# Designing a minibinder for a regulator of ribonuclease activity B domain

How can a small protein grip a surface that mixes greasy side chains, charged groups and exposed backbone? It must cover the nonpolar parts while compensating any polar groups it takes away from water. Our target, a regulator of ribonuclease activity B domain-containing protein from Betaproteobacteria, poses this problem across a sheet and its neighbouring helices.

The target: MFSNIRTKTKWDVDGPLLWGYFFFDQNLNKLKQAASELQGSGYRVVGLEQVEGKHFFRLHVEKVEAHTPKSLYARNNELYLLAERLSIVSYDGMDVGPAPAASK

The starting 94-residue binder: SNARPGRINYTLDLKYLLFMSDPEFLAYLHLRSVLRRVFYENPGDKRIERELVESLKRVRKEGVDVKKIIRSVIEGEKNPKLKDFLKRVLSSLN

Co-folded model of the target and the binder:
């Protein structure tokens, strides 16, 4: 992952990037609870929408943060434990992109 | 939002969602999530890997094609250490 980002992009892979995190469940209210808790921890909710043609919802949250392999491992574990605690079917993983322009 | 340009995505490929029934998709999502969680929580713990394999054998006896699901998860996985873990689990189901 990190070597792929270094070789394929001009991003500062060791600095802040825009990390997205994704969850799936059939119960919209469980995902609303996860979104609320994550917002309280500095995540932004990008979307919470039904998966087309399925009785499932997808939660997409994001956070600007720097990661090493170790800290990303720890982040994934935290999100798996959140999903387990709220009985959410899946924490599915992440995406990553360049950090947005400096905030106000 | 989901397909923003210039991003690198390490989540499942949504095209598989279009062709699965709801029960198949539920089994796929849940098993994918459990396998990945075991990897991230307990890297290298052979006892927990053995317990996982025994649980998967029980799930297989219930009629779930566990090997097919694991192969699909391996094919979509970009993390080489996680791929190696999943290949070990798959091999242990023989």

Every structure and binding effect here is computed, and none is measured. Each trial makes swaps in the incumbent, the best binder so far, and is judged against it.

## Trial 1: F39M/E41Q

What does F39M/E41Q do to binding?

Prediction: It weakens binding, so the starting design stays.

On the binder's helix, Phe39 only grazes target Tyr73, and Glu41 grazes target Asn77. The variant, lacking a ring and a charge, cannot be placed reliably. Such faint contacts do not explain the loss.

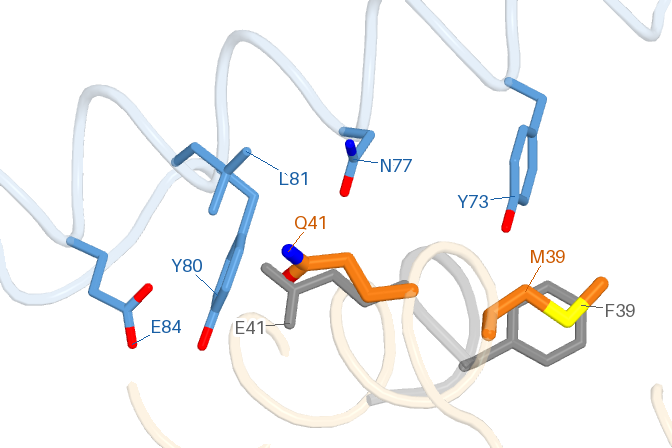
F39M/E41Q near target Tyr73 and Asn77, with old side chains gray, new ones orange and target residues blue. Dashes in these pictures mark polar contacts in a single prediction; the text goes by what most predictions agree on, which may be fewer bonds.

## Trial 2: R32H/Y40L

Does R32H/Y40L weaken or strengthen binding to the target?

Prediction: It weakens binding.

In the incumbent's helix, Arg32 forms a salt bridge with target Asp92, while Tyr40 rests against target Tyr73, Asn76 and Tyr80. Histidine is shorter and mostly neutral, and leucine offers less surface. Either could hurt, though the variant's position is uncertain.

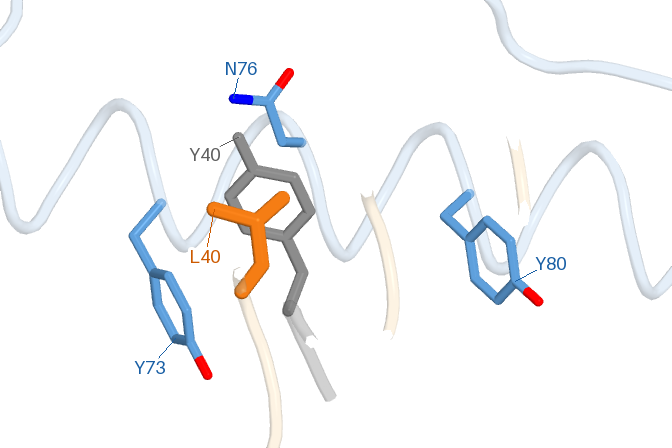
Y40L beside target Tyr73, Asn76 and Tyr80.

## Trial 3: L14M/L17D/R32K

Is the L14M/L17D/R32K variant a stronger binder?

Prediction: No, it binds about as well, and the incumbent stays.

In the binder's loop, Met14 gives up leucine's contact with target Phe24, while Asp17 adds packing against target Lys54. Binder Lys32 keeps the salt bridge to target Asp92 but loses arginine's hydrogen bond to its backbone. Gains and losses plausibly cancel.

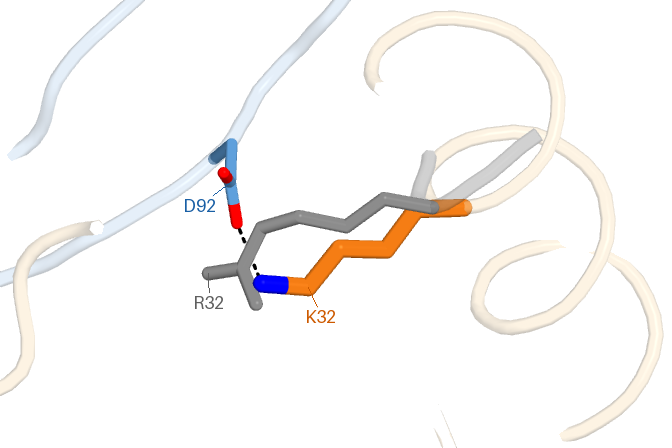
R32K beside target Asp92.

## Trial 4: Y10N/S33G/P43V

What does Y10N/S33G/P43V do to binding?

Prediction: It weakens binding greatly.

The binder's strand residue Tyr10 lies against target Met1 and Met94, pairing backbones with the latter. Binder Ser33 touches target Ser90, and binder Pro43 skims target Tyr73. No dependable arrangement emerges for the variant. Asparagine may cover the methionines poorly, and glycine may loosen the helix.

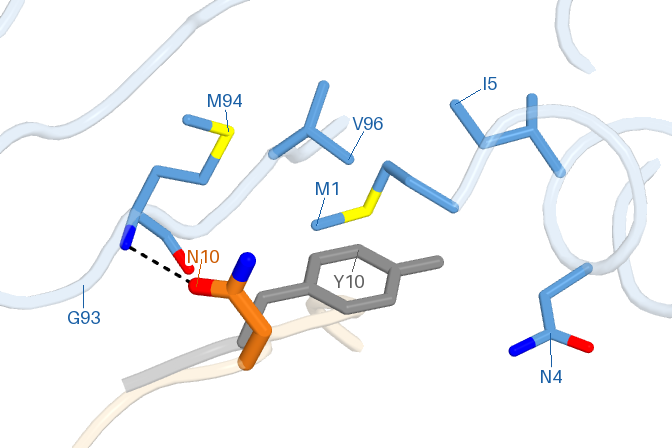
Y10N among target Met1, Ile5, Met94 and Val96.

## Trial 5: R4L/S21G/R37F

Does R4L/S21G/R37F weaken or strengthen binding?

Prediction: It weakens binding sharply.

The binder's loop Arg4 pairs with target Glu62, its helical Arg37 pairs with target Glu84, and its Ser21 has no lasting partner. Leucine and phenylalanine cannot form salt bridges, a plausible cause, although the variant's placement is unresolved.

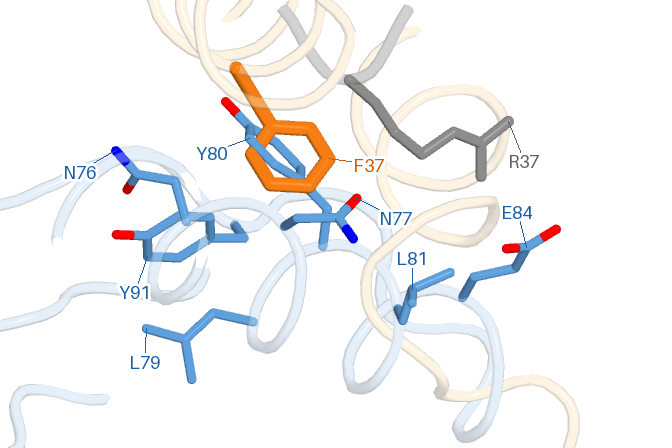
R37F, laid onto the earlier design's pose, near target Tyr80 and Glu84.

## Trial 6: F25L/R32Q

Is the F25L/R32Q variant a stronger binder?

Prediction: No, it is weaker.

The binder's loop Phe25 meets target Phe56, and its Arg32 bridges to target Asp92. The swaps remove an aromatic ring and a positive charge. Either may matter, but the new contacts are too uncertain to read.

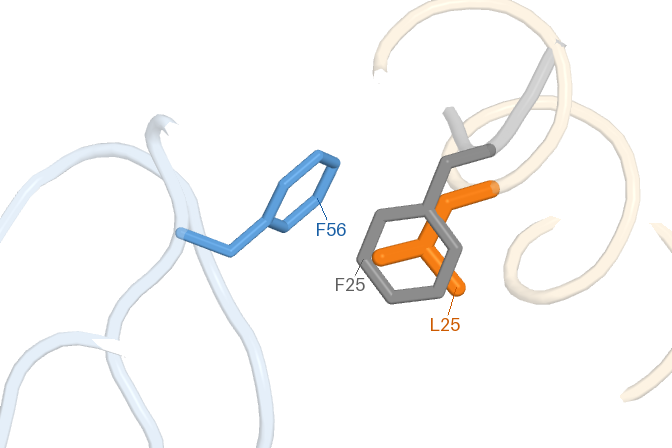
F25L beside target Phe56.

## Trial 7: R7Y/R32K

What does R7Y/R32K do to binding?

Prediction: It strengthens binding, and both swaps enter the incumbent.

In the binder's loop, Tyr7 retains arginine's packing against target Leu18, Asp95, Val96 and Gly97, a surface that may suit a flat ring. Binder Arg4 takes over the salt bridge to target Asp95. Binder Lys32 pairs with target Glu84, whereas arginine paired with target Asp92.

The helix apparently sits differently now: binder Leu29 faces target Tyr80 and Glu84, and binder Arg37 faces target Phe24 and Asp92. Neither swap can be credited alone.

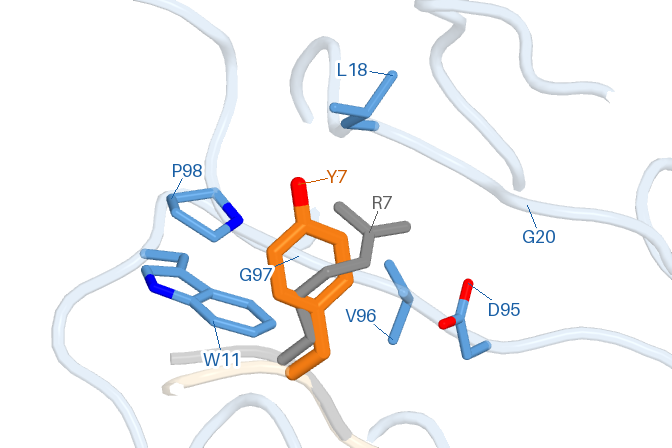
R7Y against target Leu18, Asp95, Val96 and Gly97.

## Trial 8: L12N/M20K/R36M

Does L12N/M20K/R36M weaken or strengthen binding?

Prediction: It weakens binding greatly.

In the binder's loop, Asn12 keeps leucine's contacts with target Asp92, and position 20 has no steady partner either way. On the helix, Arg36 hydrogen-bonds to the backbone of target Val89, which Met36 only brushes. That lost bond may contribute, as may making two greasy loop residues polar.

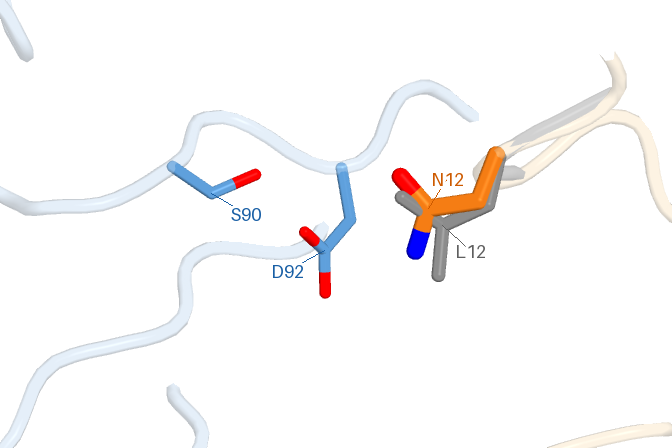
L12N near target Ser90 and Asp92.

## Trial 9: R36M/R37Y

Is the R36M/R37Y variant a stronger binder?

Prediction: No, it is weaker.

Both new helix residues still pack against the target. However, binder Met36 lacks the hydrogen bond to target Val89, and binder Tyr37 lacks the salt bridge to target Asp92. Packing alone seems a poor substitute for these arginines' polar contacts.

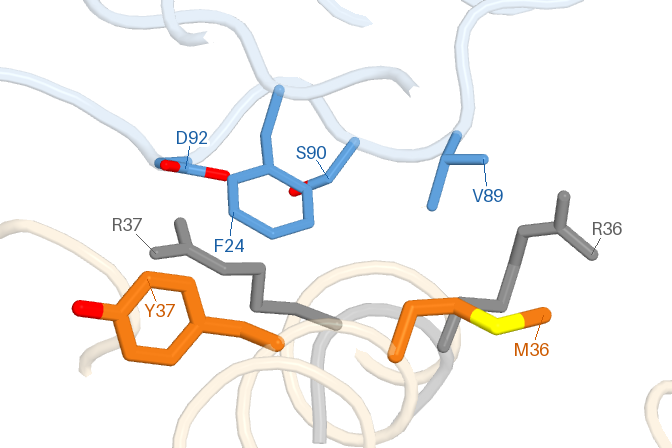
R36M/R37Y beside target Phe24, Val89 and Asp92.

## Trial 10: G6P/K32R

What does G6P/K32R do to binding?

Prediction: It weakens binding severely.

The binder's loop Gly6 lightly touches target Trp11 and Pro98, and its Lys32 pairs with target Glu84. The variant settles into no trustworthy position. Proline may forbid a bend that glycine allows, or arginine may disfavor the helix's new placement.

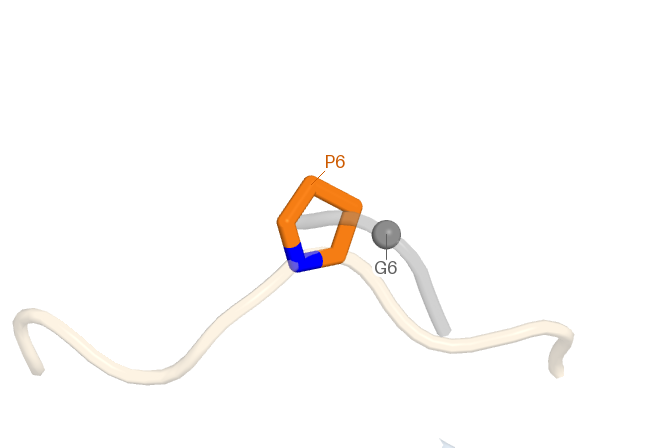
G6P, with no target residue close enough to be drawn.

## Trial 11: I8L/L29R

Does I8L/L29R weaken or strengthen binding?

Prediction: It strengthens binding, and both swaps carry forward.

On the binder's strand, Leu8 preserves isoleucine's packing against target Ile5 and Trp11 and its backbone bond to target Val96. On the helix, Arg29 still lies against target Tyr80 but turns plain contact with target Glu84 into a salt bridge. That charge match is a tempting explanation, though it is not tested alone.

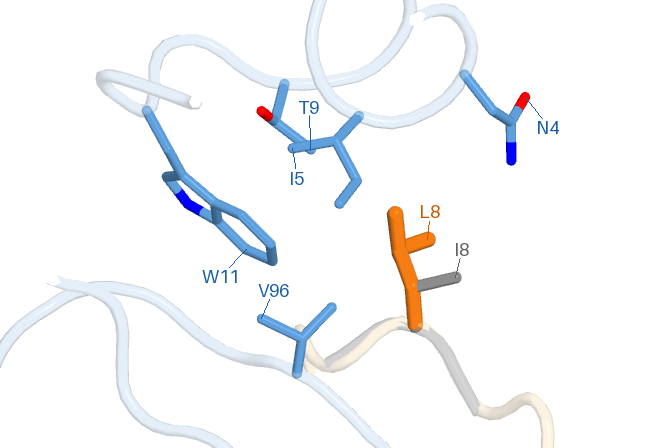
I8L among target Ile5, Thr9, Trp11 and Val96.

## Trial 12: Y10W/L12F/D22E

Is the Y10W/L12F/D22E variant a stronger binder?

Prediction: Yes, it is stronger, and it becomes the incumbent.

Binder Trp10 loses tyrosine's hydrogen bond to target Asn4 but reaches target Ile5 and Val96 as well as Met1. Binder position 12 leaves target Asp92 for the rings of target Phe22 and Phe24. Binder position 22 trades contact with target Tyr73 for a hydrogen bond to the backbone of target Met1. The larger rings probably cover more nonpolar surface.

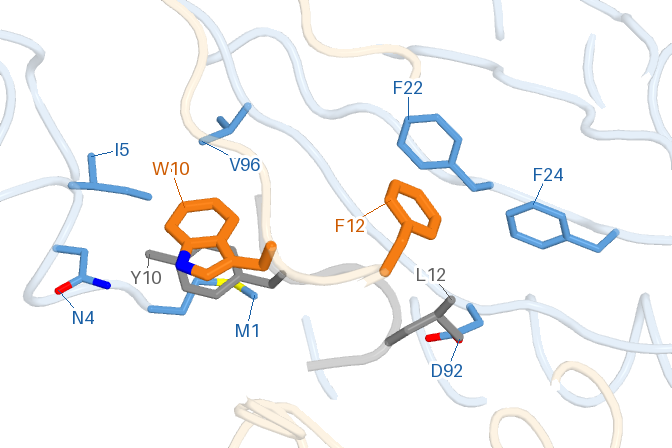
Y10W/L12F against target Met1, Ile5, Phe22, Phe24 and Val96.

## Trial 13: L18S/E22D

What does L18S/E22D do to binding?

Prediction: It weakens binding greatly.

Binder Asp22, one carbon shorter than glutamate, loses the bond to target Met1, perhaps for lack of reach. Neither leucine nor serine at binder position 18 keeps a target contact, so any cost there is presumably indirect, through the loop's shape.

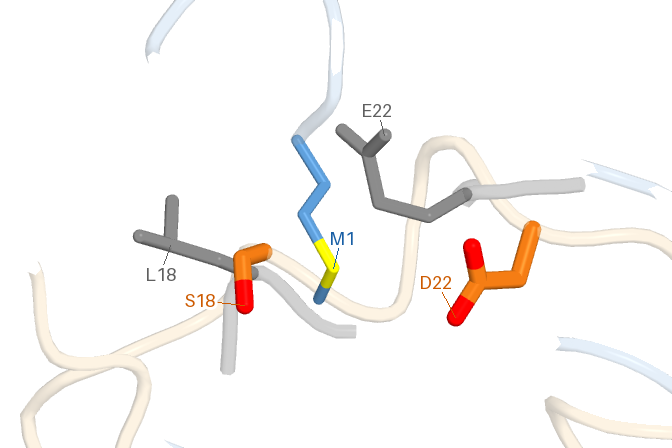
L18S/E22D with target Met1.

## Trial 14: W10Y/F12L

Does W10Y/F12L weaken or strengthen binding?

Prediction: It weakens binding.

Binder Tyr10 lets go of target Ile5 and Val96, and binder Leu12 returns from the target's phenylalanines to its Asp92. Because binder Glu22 remains, this reversal supports a benefit from Trp10 and Phe12 as a pair, without separating them.

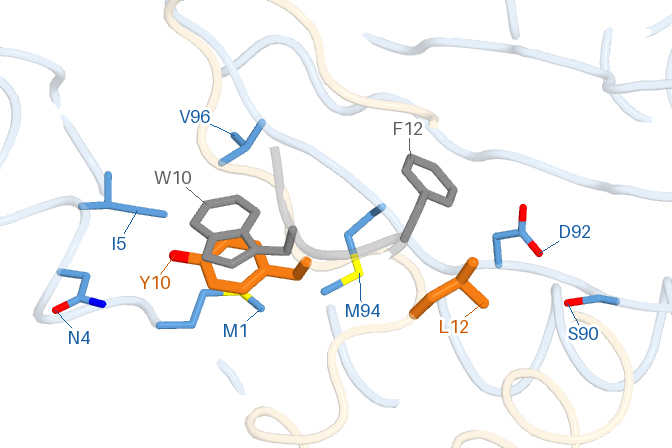
W10Y/F12L near target Met1, Ile5, Asp92 and Val96.

## Trial 15: W10Y/L26K/R29L

Is the W10Y/L26K/R29L variant a stronger binder?

Prediction: No, it is far weaker.

The binder's loop Leu26 nestles against target Tyr73, Asn77 and Tyr80, where lysine's charge may be unwelcome. The other swaps shrink the ring beside target Ile5 and remove a charged partner for target Glu84. Without a reliable bound structure, all three remain suspects.

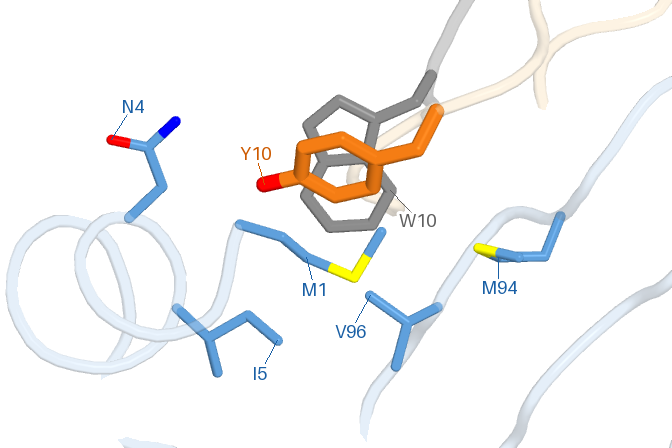
W10Y beside target Met1, Ile5, Met94 and Val96.

## Trial 16: E22D/R29L/R37Y

What does E22D/R29L/R37Y do to binding?

Prediction: It weakens binding sharply.

Binder Glu22, Arg29 and Arg37 make polar links to target Met1, Glu84 and Asp92, respectively. Shortening the first and neutralizing the others may release several anchors at once, though where the variant sits is unclear.

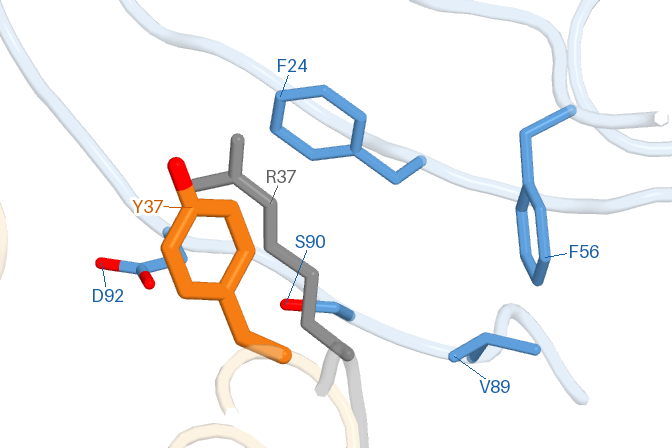
R37Y near target Phe24, Phe56 and Asp92.

## Trial 17: L18S/R29L

Does L18S/R29L weaken or strengthen binding?

Prediction: It weakens binding greatly.

Binder Leu29 touches target Tyr80 and Glu84 but cannot keep arginine's salt bridge. Binder Glu24 also loses its contacts with target Phe2, Pro69 and Leu72. Binder position 18 again has no steady partner, yet both variants carrying L18S fare badly, so the lost charge may be only part of the cause.

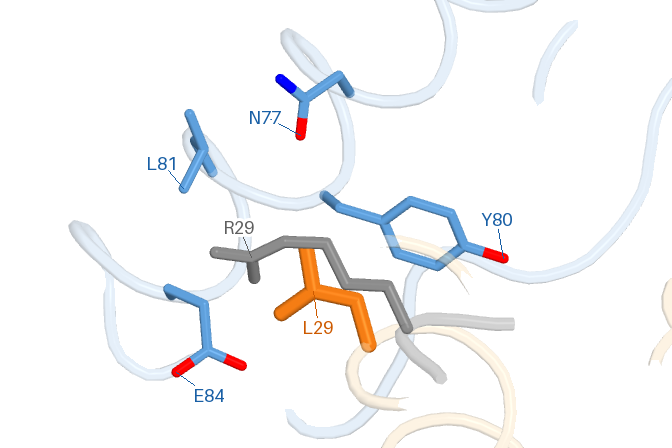
R29L beside target Tyr80 and Glu84.

## The resulting design

The best design overall comes from trial 12 and carries R7Y/I8L/Y10W/L12F/D22E/L29R/R32K. It is predicted to bind far better than the start, with a confidently modelled interface.

Its sequence: SNARPGYLNWTFDLKYLLFMSEPEFLAYRHLKSVLRRVFYENPGDKRIERELVESLKRVRKEGVDVKKIIRSVIEGEKNPKLKDFLKRVLSSLN

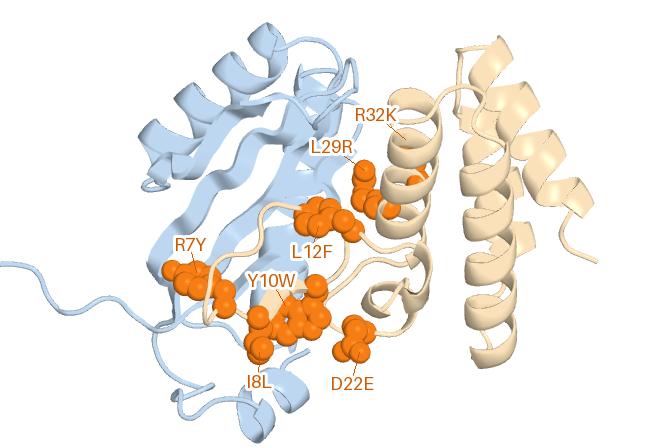
The final complex, with the target pale blue, the binder pale orange and side chains that differ from the start as orange spheres.

## What does this target want from a binder?

The predictions favor a short strand, with binder positions 8 and 10 pairing backbones with target Val96 and Met94. Around it they favor large aromatic or greasy side chains: binder Tyr7 against target Leu18, binder Leu8 and Trp10 against target Ile5, and binder Phe12 against target Phe22 and Phe24. Farther along, binder Leu26 covers target Tyr73 and Tyr80.

They also favor long, positive side chains facing the target's acids: binder Arg4 for target Glu62 and Asp95, Arg29 for target Glu84, and Arg37 for target Asp92. Binder Glu22 and Arg36 supply hydrogen bonds to the target's backbone.

Since the swaps always come in groups, advice on any one position is an inference. Still, the predictions argue against neutralizing those arginines, shrinking the binder's aromatic pair at 10 and 12, shortening its Glu22, putting proline at its position 6, or making its Leu18 or Leu26 polar.